Reshaping a nanobody against ferrous iron transport protein A

A lysine in a loop is the only charged residue of the site studied here, on ferrous iron transport protein A from Celerinatantimonas. Around it lie hydrophobic and polar strand residues and the target's N-terminal segment. The binder is a nanobody, numbered sequentially along its chain rather than by an antibody scheme. All structures and binding effects here, however plausible, are predictions rather than measurements.

Target: MTNQATQTGAPQTIKQMQLGNQAVIIKINGTFQQIQRIQMLGLRKGGHIKVVHGPGRRGAVVQSGGARIALGKEIIEQIEVTPINVQEDQTR

Starting nanobody: QVQLVETGGGLVQPGGSLRLSCTASGFTVRNNVMTWYRQAPGKQRELVAVILPRTNQTNYTDSVRGRFTISRDNTKNMVYLQMNSLKPEDTAVYYCNVVVSDSWGQGTQVTVSS

Predicted complex (target, then binder):
């Protein structure tokens, strides 16, 4: 069986992602100050992320561009994402 | 200036179909993540469908999967939502949006009723 290229596309948060999944950020919830903090970490609507640790009770670590960003348990519930189907891409 | 104009809503019987259109200006739909949301009375606006720019991958909320299809026409700078097998639970105002924008159009009302 090849890579699972299709994921069920229900809207979800980072907390609902699995290790190694990639997604696009579609909405960042929270107070203005919380949203600013998330943006200062380098996470913005339309940005791509990959989960590199977790998610779990203590949060998750995501990769965005060249940076790894540690996110707490509350923050991973506030960032809504849409999954990116990972095609079998042997050149990456 | 980002502008989004939704059209194509209306009254339809259960089991019927509608096609919603979204005319975009101030940006290109080709290069952006485009979405449809809906808001029923007394509820929060909820994501319905997403179309990604590069791969044209689409994603749907579970309640519409298999019934709704998002698509786009890059030459007309438009996004569509084909809605089949409509149910009363689909009654809402439907909005299109580009992920990077906080601006919303007025939406288009869809009412599914006997």
């Amino acid at each position: 069986m090849t890579n699972q290229a299709t994921q069920t596309g229900a809207p979800q948060t980072i907390k609902q992602m699995q290790l190694g999944n990639q997604a696009v950020i579609i909405k960042i919830n929270g107070t203005f100050q919380q949203i600013q903090r998330i943006q200062m970490l380098g996470l913005r609507k339309g940005g791509h992320i990959k989960v590199v640790h977790g998610p779990g009770r203590r949060g998750a670590v995501v990769q965005s561009g060249g940076a790894r960003i540690a996110l707490g348990k509350e923050i991973i519930e506030q960032i809504e994402v849409t999954p990116i189907n990972v095609q079998e891409d042997q050149t990456r | 200036q980002v502008q989004l104009v939704e059209t194509g809503g209306g009254l339809v019987q259960p089991g019927g179909s509608l096609r919603l259109s979204c005319t975009a200006s101030g940006f290109t739909v080709r290069n952006n993540v485009m979405t449809w949301y809906r808001q029923a009375p007394g509820k929060q606006r909820e994501l319905v469908a997403v179309i990604l720019p590069r791969t044209n991958q689409t994603n749907y909320t579970d309640s519409v999967r298999g019934r709704f299809t998002i698509s786009r026409d890059n030459t007309k700078n438009m996004v569509y939502l084909q809605m089949n097998s409509l149910k009363p639970e689909d009654t809402a105002v439907y909005y299109c949006n580009v992920v990077v924008s906080d601006s919303w159009g007025q939406g288009t009302q869809v009412t599914v009723s006997s």

At the outset, the nanobody's CDR2 loop meets target Val24 and the stretch from Thr82 to Asn85. Its CDR3 loop reaches target Ile26 and Lys45, and its framework Leu47 rests on target Pro11. Each variant carries substitutions in the nanobody and is compared with the incumbent, the best design up to that point.

1. What does N59M/S101D do, in CDR2 and CDR3 respectively? Computed binding goes down sharply. Asn59 hydrogen-bonds to target Thr82 and the Pro83 backbone, which a methionine side chain cannot reproduce, while Ser101 only grazes target Lys45. The variant cannot be placed reliably, and the two effects cannot be separated.

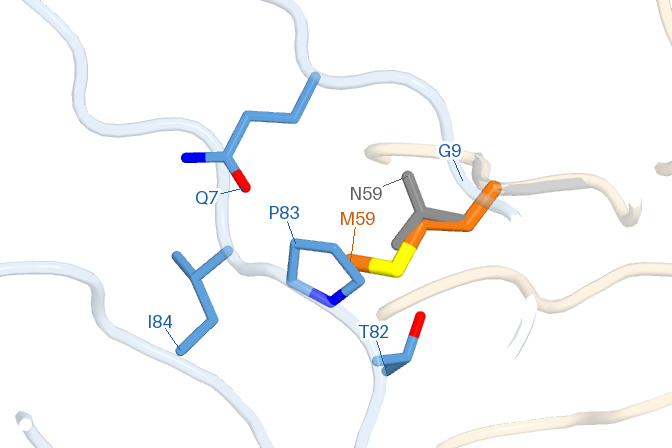
N59M laid onto the earlier pose near target Gly9, Thr82 and Pro83, with the old side chain gray, the new one orange and target residues blue. Throughout, dashed lines are the polar contacts of just the one model drawn; the text follows the consensus of the predictions, so the two can differ.

2. How does N59S/V100T fare in the same two loops? Computed binding goes up, and this variant becomes the incumbent. Ser59 keeps the hydrogen bond to target Thr82 but trades the Pro83 backbone for that of Gly9. Nanobody Thr58 gains backbone pairing with target Thr6, and nanobody Val50 meets target Ile26, although Gln57 loses its hold on target Pro83 and Ile84. Thr100 skims target Lys45 as valine did. The contacts point to serine, but this pair alone cannot assign credit.

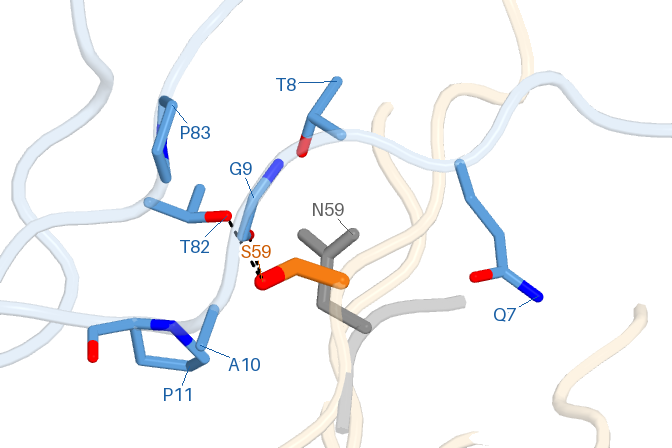
N59S beside target Thr8, Gly9, Thr82 and Pro83.

3. Does the isomer swap L52I in CDR2 matter? It does: computed binding goes up, and Ile52 is carried forward. Both side chains lie against target Val24 and Ile84, but nanobody Val50 now reaches target Thr82, and Gln57 regains target Ile84. Branching nearer the backbone may help the neighbours settle.

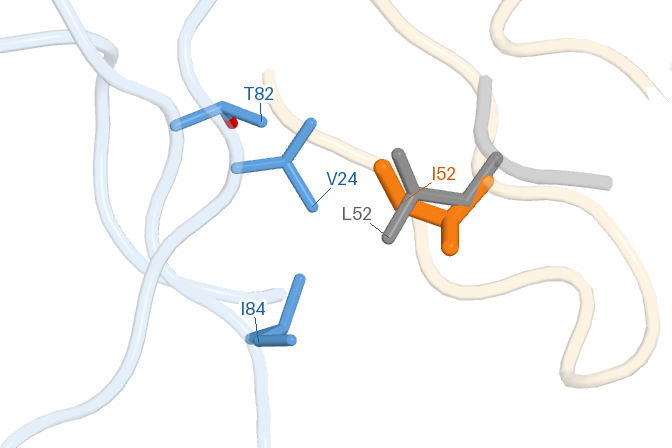
L52I with target Val24, Thr82 and Ile84.

4. What follows from I52V/Q57Y, both in CDR2? Computed binding goes down steeply, with no dependable placement. Valine shortens the side chain facing target Val24 and Ile84. Tyrosine replaces a flexible glutamine that lies along target Thr8, Ile84 and Asn85 and hydrogen-bonds to the Asn85 backbone. Either could be responsible.

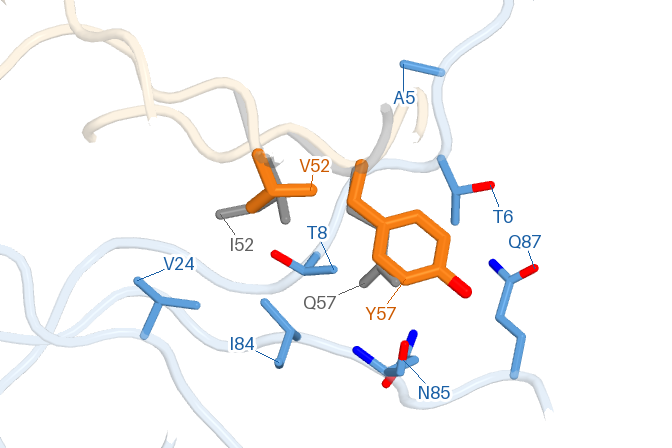
I52V/Q57Y laid onto the earlier pose near target Thr8, Val24, Ile84 and Asn85.

5. What if S59N restores the original CDR2 residue? Computed binding goes down a long way. Asparagine bonds to target Thr82 and the Pro83 backbone, giving up Gly9, and nanobody Thr58 loses its backbone pairing with target Thr6 and Thr8. This lone substitution shows that serine matters, probably by letting the target's N-terminal segment lie alongside CDR2.

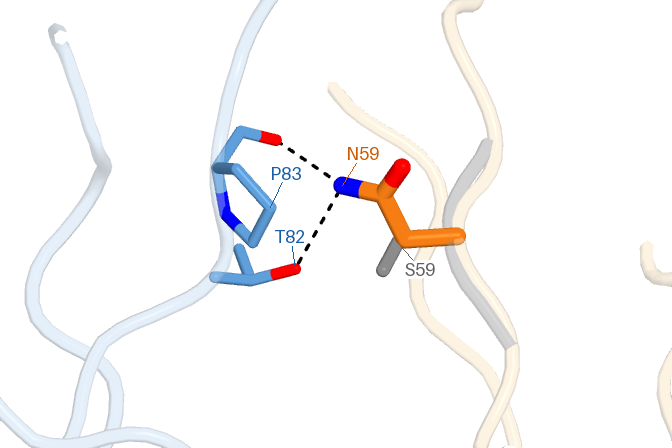
S59N with target Thr82 and Pro83, the old binder laid onto the new pose.

6. How does T100D, an acid in CDR3, perform? Computed binding goes down. Threonine only brushes target Lys45, and aspartate brushes Lys45 and Gly46 without forming a salt bridge. The contacts explain little, though the charge may cost some hydration without finding a partner.

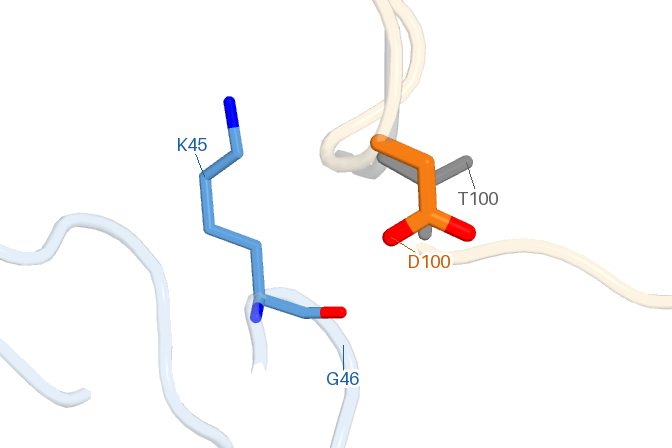
T100D near target Lys45 and Gly46.

7. Where does V50L/I52V take CDR2? Computed binding goes down heavily. Leu50 leaves target Ile26 for Val24 while keeping Thr82, and Val52 loses target Ile84 and hardly reaches Val24. The nanobody moves, gaining contacts through Val33 but pulling Leu47 off target Pro11 and Gln57 off target Thr8 and Asn85. Redistributing hydrophobic bulk seems to spoil the fit, though neither substitution is isolated.

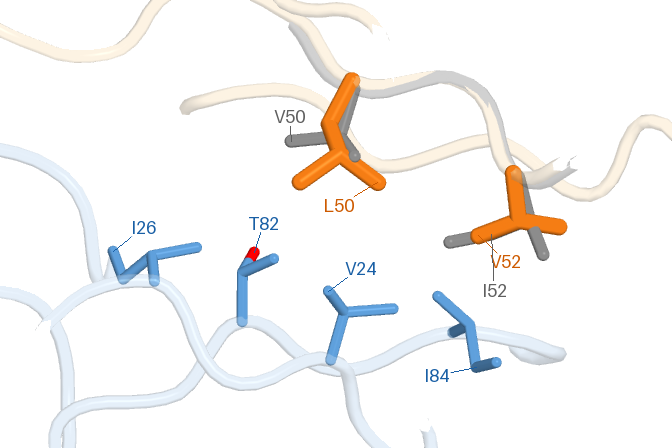
V50L/I52V with target Val24, Ile26, Thr82 and Ile84, the old binder laid onto the new pose.

8. What does S101Y bring to CDR3? Computed binding goes down. Serine's faint touch on target Lys45 disappears, and the tyrosine ring finds no lasting partner. So small a contact change does not clearly account for the decline.

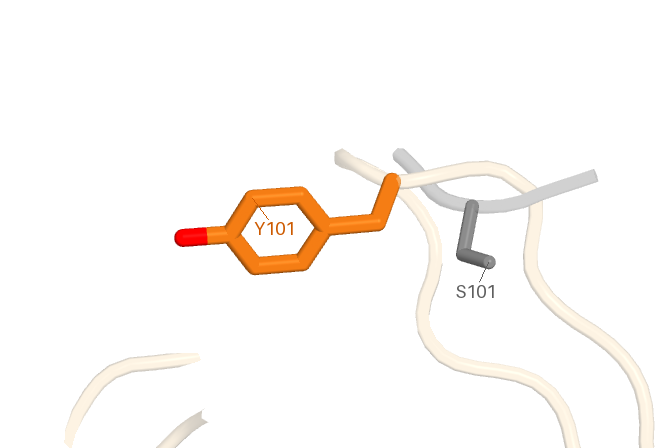
S101Y, with no target residue close enough to be drawn.

9. How does CDR2 take S59H? Computed binding goes down sharply, and the model finds no convincing arrangement. Histidine can form hydrogen bonds, but its ring is probably too large for serine's place between target Gly9 and Thr82.

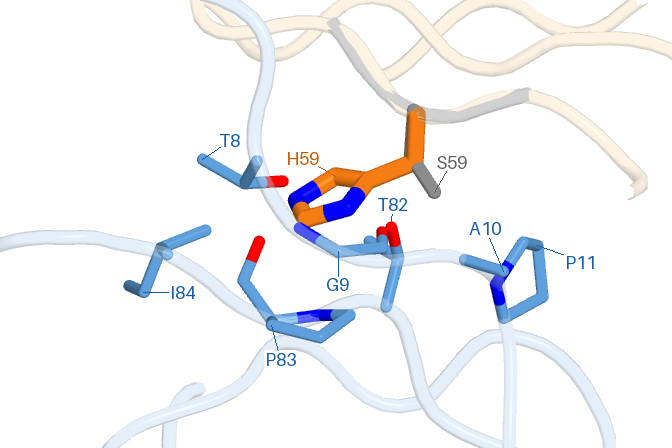
S59H laid onto the earlier pose near target Gly9, Pro11 and Thr82.

10. What comes of T58K/S59N, neighbours in CDR2? Computed binding goes down. Thr58 pairs with the backbone of target Thr6 and Thr8, whereas Lys58 holds nothing consistently. Asn59 again exchanges target Gly9 for Pro83, and the nanobody repositions, losing target Gln7 and Pro11. S59N alone also breaks the pairing, so lysine need not be the cause. The contacts leave the milder decline here unexplained.

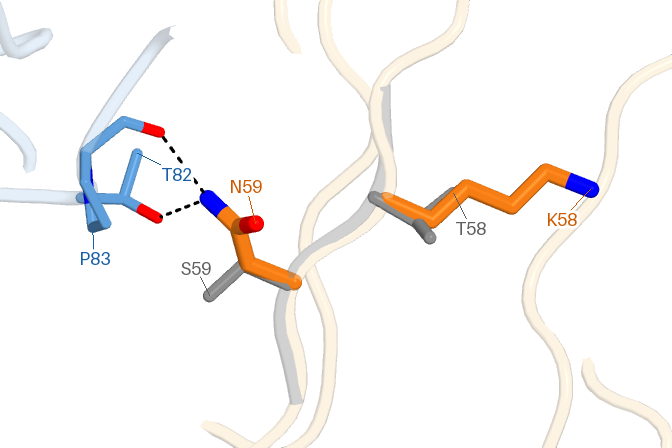
T58K/S59N with target Thr82 and Pro83, the old binder laid onto the new pose.

11. What is the effect of T55L in CDR2? Computed binding goes up, giving a new incumbent. Threonine has no persistent target contact, while the longer, nonpolar leucine settles against target Ile84. Nanobody Ile52 lets go of that residue, and Asn56 gains a hydrogen bond to the target's Gln4 backbone. Covering a hydrophobic side chain with another plausibly supplies the gain.

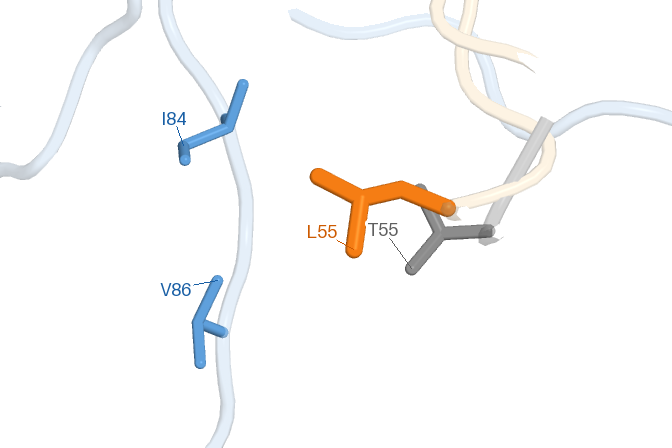
T55L beside target Ile84 and Val86.

12. How does T58G/T100Y, spanning CDR2 and CDR3, turn out? Computed binding goes down steeply, and no trustworthy complex emerges. Thr58 pairs with target Thr6 and Thr8 through its backbone, which glycine may make too flexible. Tyrosine adds bulk where Thr100 only skims target Lys45. Their shares of the loss are unknown.

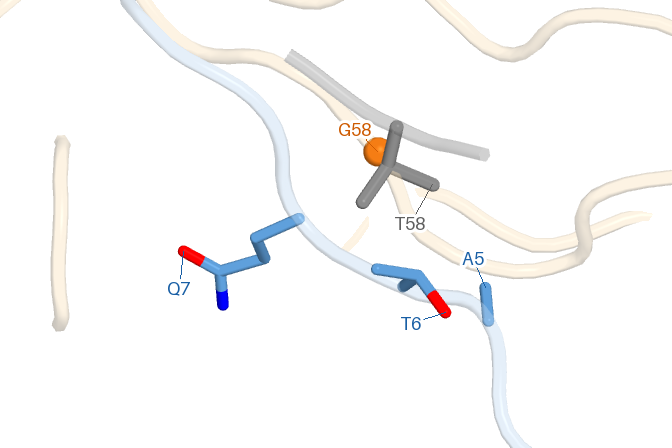
T58G laid onto the earlier pose near target Ala5, Thr6 and Gln7.

13. What happens with V50I/S101A, in CDR2 and CDR3? Computed binding goes down. Ile50 keeps valine's contact with target Ile26 and adds Thr82. Ala101 hydrogen-bonds through its backbone to target Lys45, which serine only grazed. These apparent gains explain neither the result nor which substitution drives it.

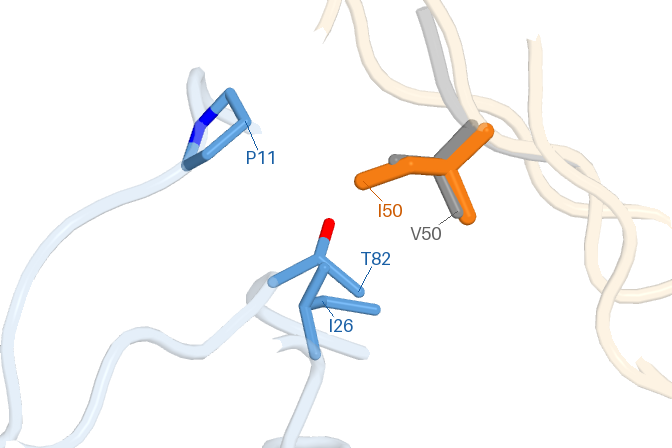
V50I with target Pro11, Ile26 and Thr82.

14. Does S59N behave differently now that CDR2 carries Leu55? No, computed binding again goes down by a wide margin. Asparagine keeps target Thr82 and swaps Gly9 for Pro83, while nanobody Asn56 loses target Gln4, Ala5 and Thr6. Once more, the substitution appears to loosen the target's N-terminal segment.

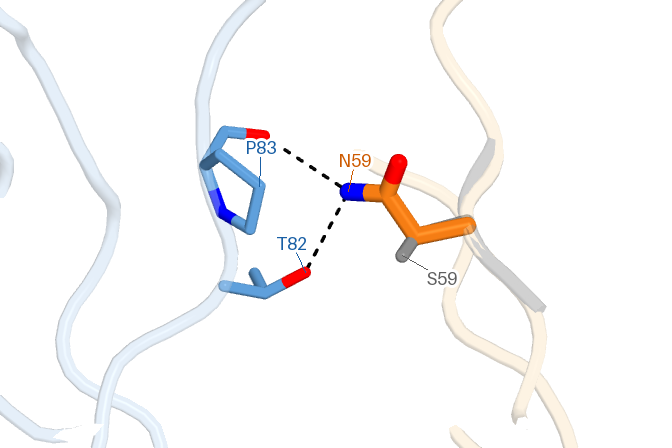
S59N beside target Thr82 and Pro83, the old binder laid onto the new pose.

15. Can leucine and isoleucine trade places in CDR2, as I52L/L55I? Computed binding goes down sharply. Leu52 touches target Ile84 as well as Val24, but Ile55 leaves Ile84 for target Asp89, a poor partner for a hydrocarbon. Nanobody Asn56 also loses its bond to target Gln4. Composition is unchanged, so shape presumably matters, at one position or both.

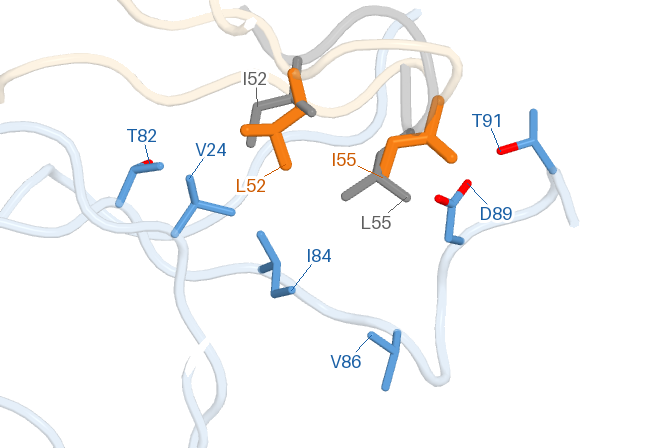
I52L/L55I with target Val24, Ile84 and Asp89.

16. What does S59L do in CDR2? Computed binding goes down heavily, leaving the nanobody's position uncertain. Leucine has no hydroxyl to bond with target Thr82 or the Gly9 backbone. Like every other residue tried here it is larger than serine, which suggests that space is tight.

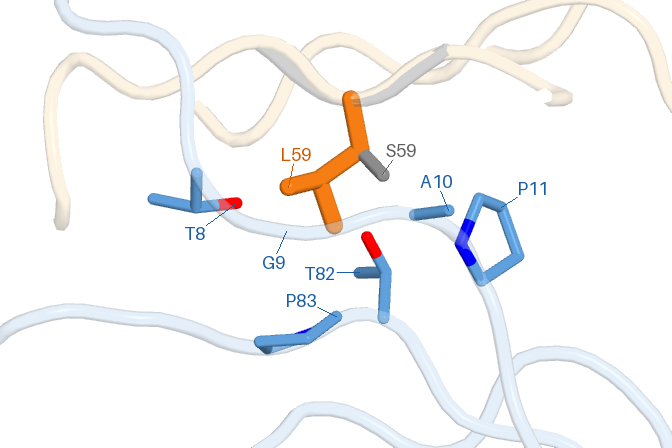
S59L laid onto the earlier pose near target Gly9, Pro11 and Thr82.

17. How does Q57I/S101L, in CDR2 and CDR3, compare? Computed binding goes down steeply, without a reliable bound structure. Isoleucine lacks the amide with which Gln57 bonds to the target's Asn85 backbone, and may fit differently against Thr8 and Ile84. Leucine enlarges a residue that scarcely meets target Lys45. The richer contacts make position 57 the likelier cause, but it is not isolated.

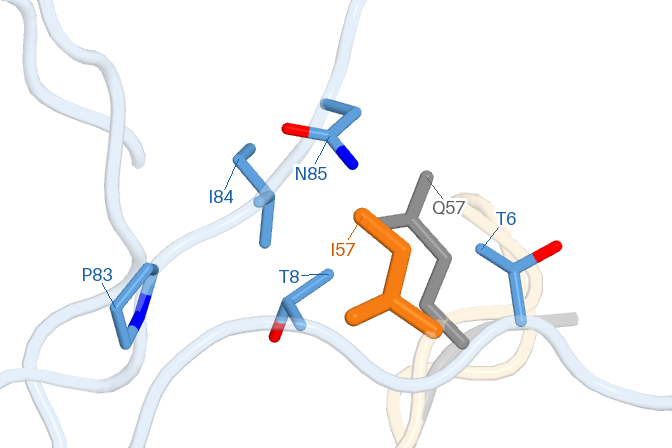
Q57I laid onto the earlier pose near target Thr8, Ile84 and Asn85.

18. What does T100V/D102N change in CDR3? Computed binding stays about level, and the incumbent is retained. Val100 brushes target Lys45 as threonine does, and the salt bridge from Asp102 to that lysine becomes a hydrogen bond from Asn102. A neutral partner seems sufficient, unless the substitutions offset each other.

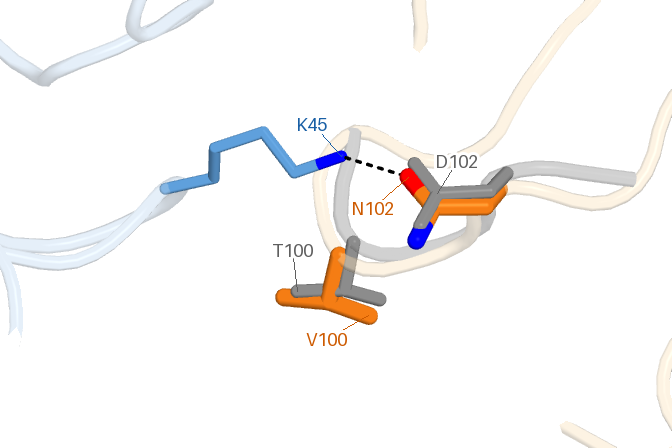
T100V/D102N near target Lys45.

19. What results from V50S in CDR2? Computed binding goes down. Serine gives up valine's contact with target Ile26 and hydrogen-bonds to target Thr82, while nanobody Leu47 comes to touch Ile26. The polar bond apparently does not repay the lost hydrophobic fit.

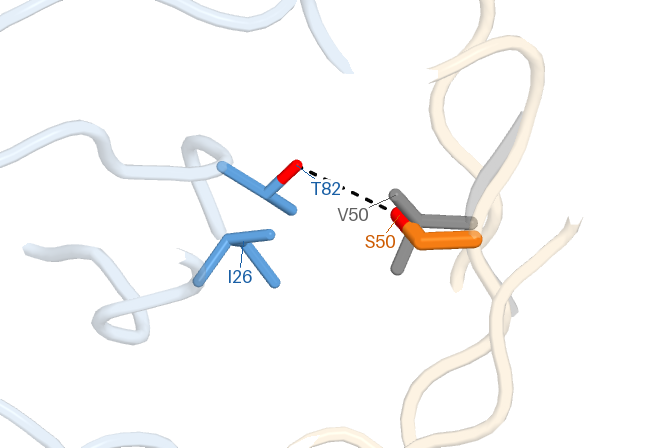
V50S with target Ile26 and Thr82.

The best design overall is variant 11, which carries L52I/T55L/N59S/V100T. Its computed binding is far above that of the starting nanobody, and its interface is predicted with confidence.

Final nanobody: QVQLVETGGGLVQPGGSLRLSCTASGFTVRNNVMTWYRQAPGKQRELVAVIIPRLNQTSYTDSVRGRFTISRDNTKNMVYLQMNSLKPEDTAVYYCNVVTSDSWGQGTQVTVSS

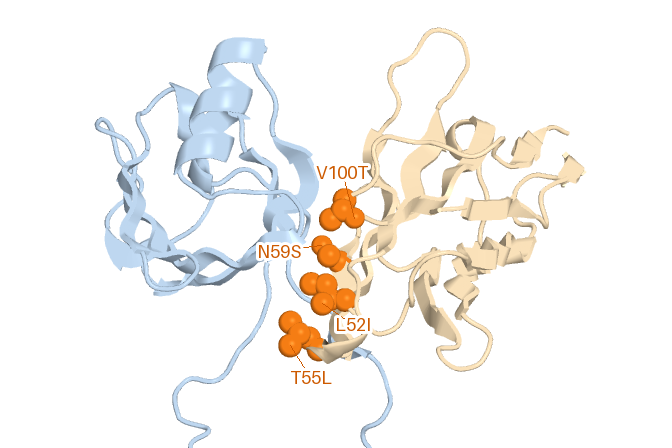
The whole final complex, with the target pale blue, the binder pale orange and side chains that differ from the start as orange spheres.

The predictions favor a binder whose CDR2 lies along the target's N-terminal segment. Nanobody Asn56 and Thr58 pair with the backbone of target Thr6 and Thr8, while framework Tyr60 and Arg65 meet target Gln7. Position 59 wants a small hydroxyl side chain, serine, linking target Gly9 and Thr82. Position 57 is best left as glutamine, bonded to the target's Asn85 backbone, although it is never varied alone.

They also favor closely fitted hydrophobic side chains: Val50 on target Ile26, Ile52 on target Val24 and Leu55 on target Ile84, with Leu47 on target Pro11. In CDR3, Val99 covers target Ile26 and Lys45, and either aspartate or asparagine at 102 appears to serve that lysine. Threonine and valine both seem acceptable at 100.

The predictions argue against larger residues at 59, serine at 50, aspartate at 100 and tyrosine at 101. Variants that shorten Ile52, replace Thr58 or enlarge Val50 also fare worse, though only in combination with other substitutions. Above all, they disfavor changes that pull the target's N-terminal segment away from CDR2.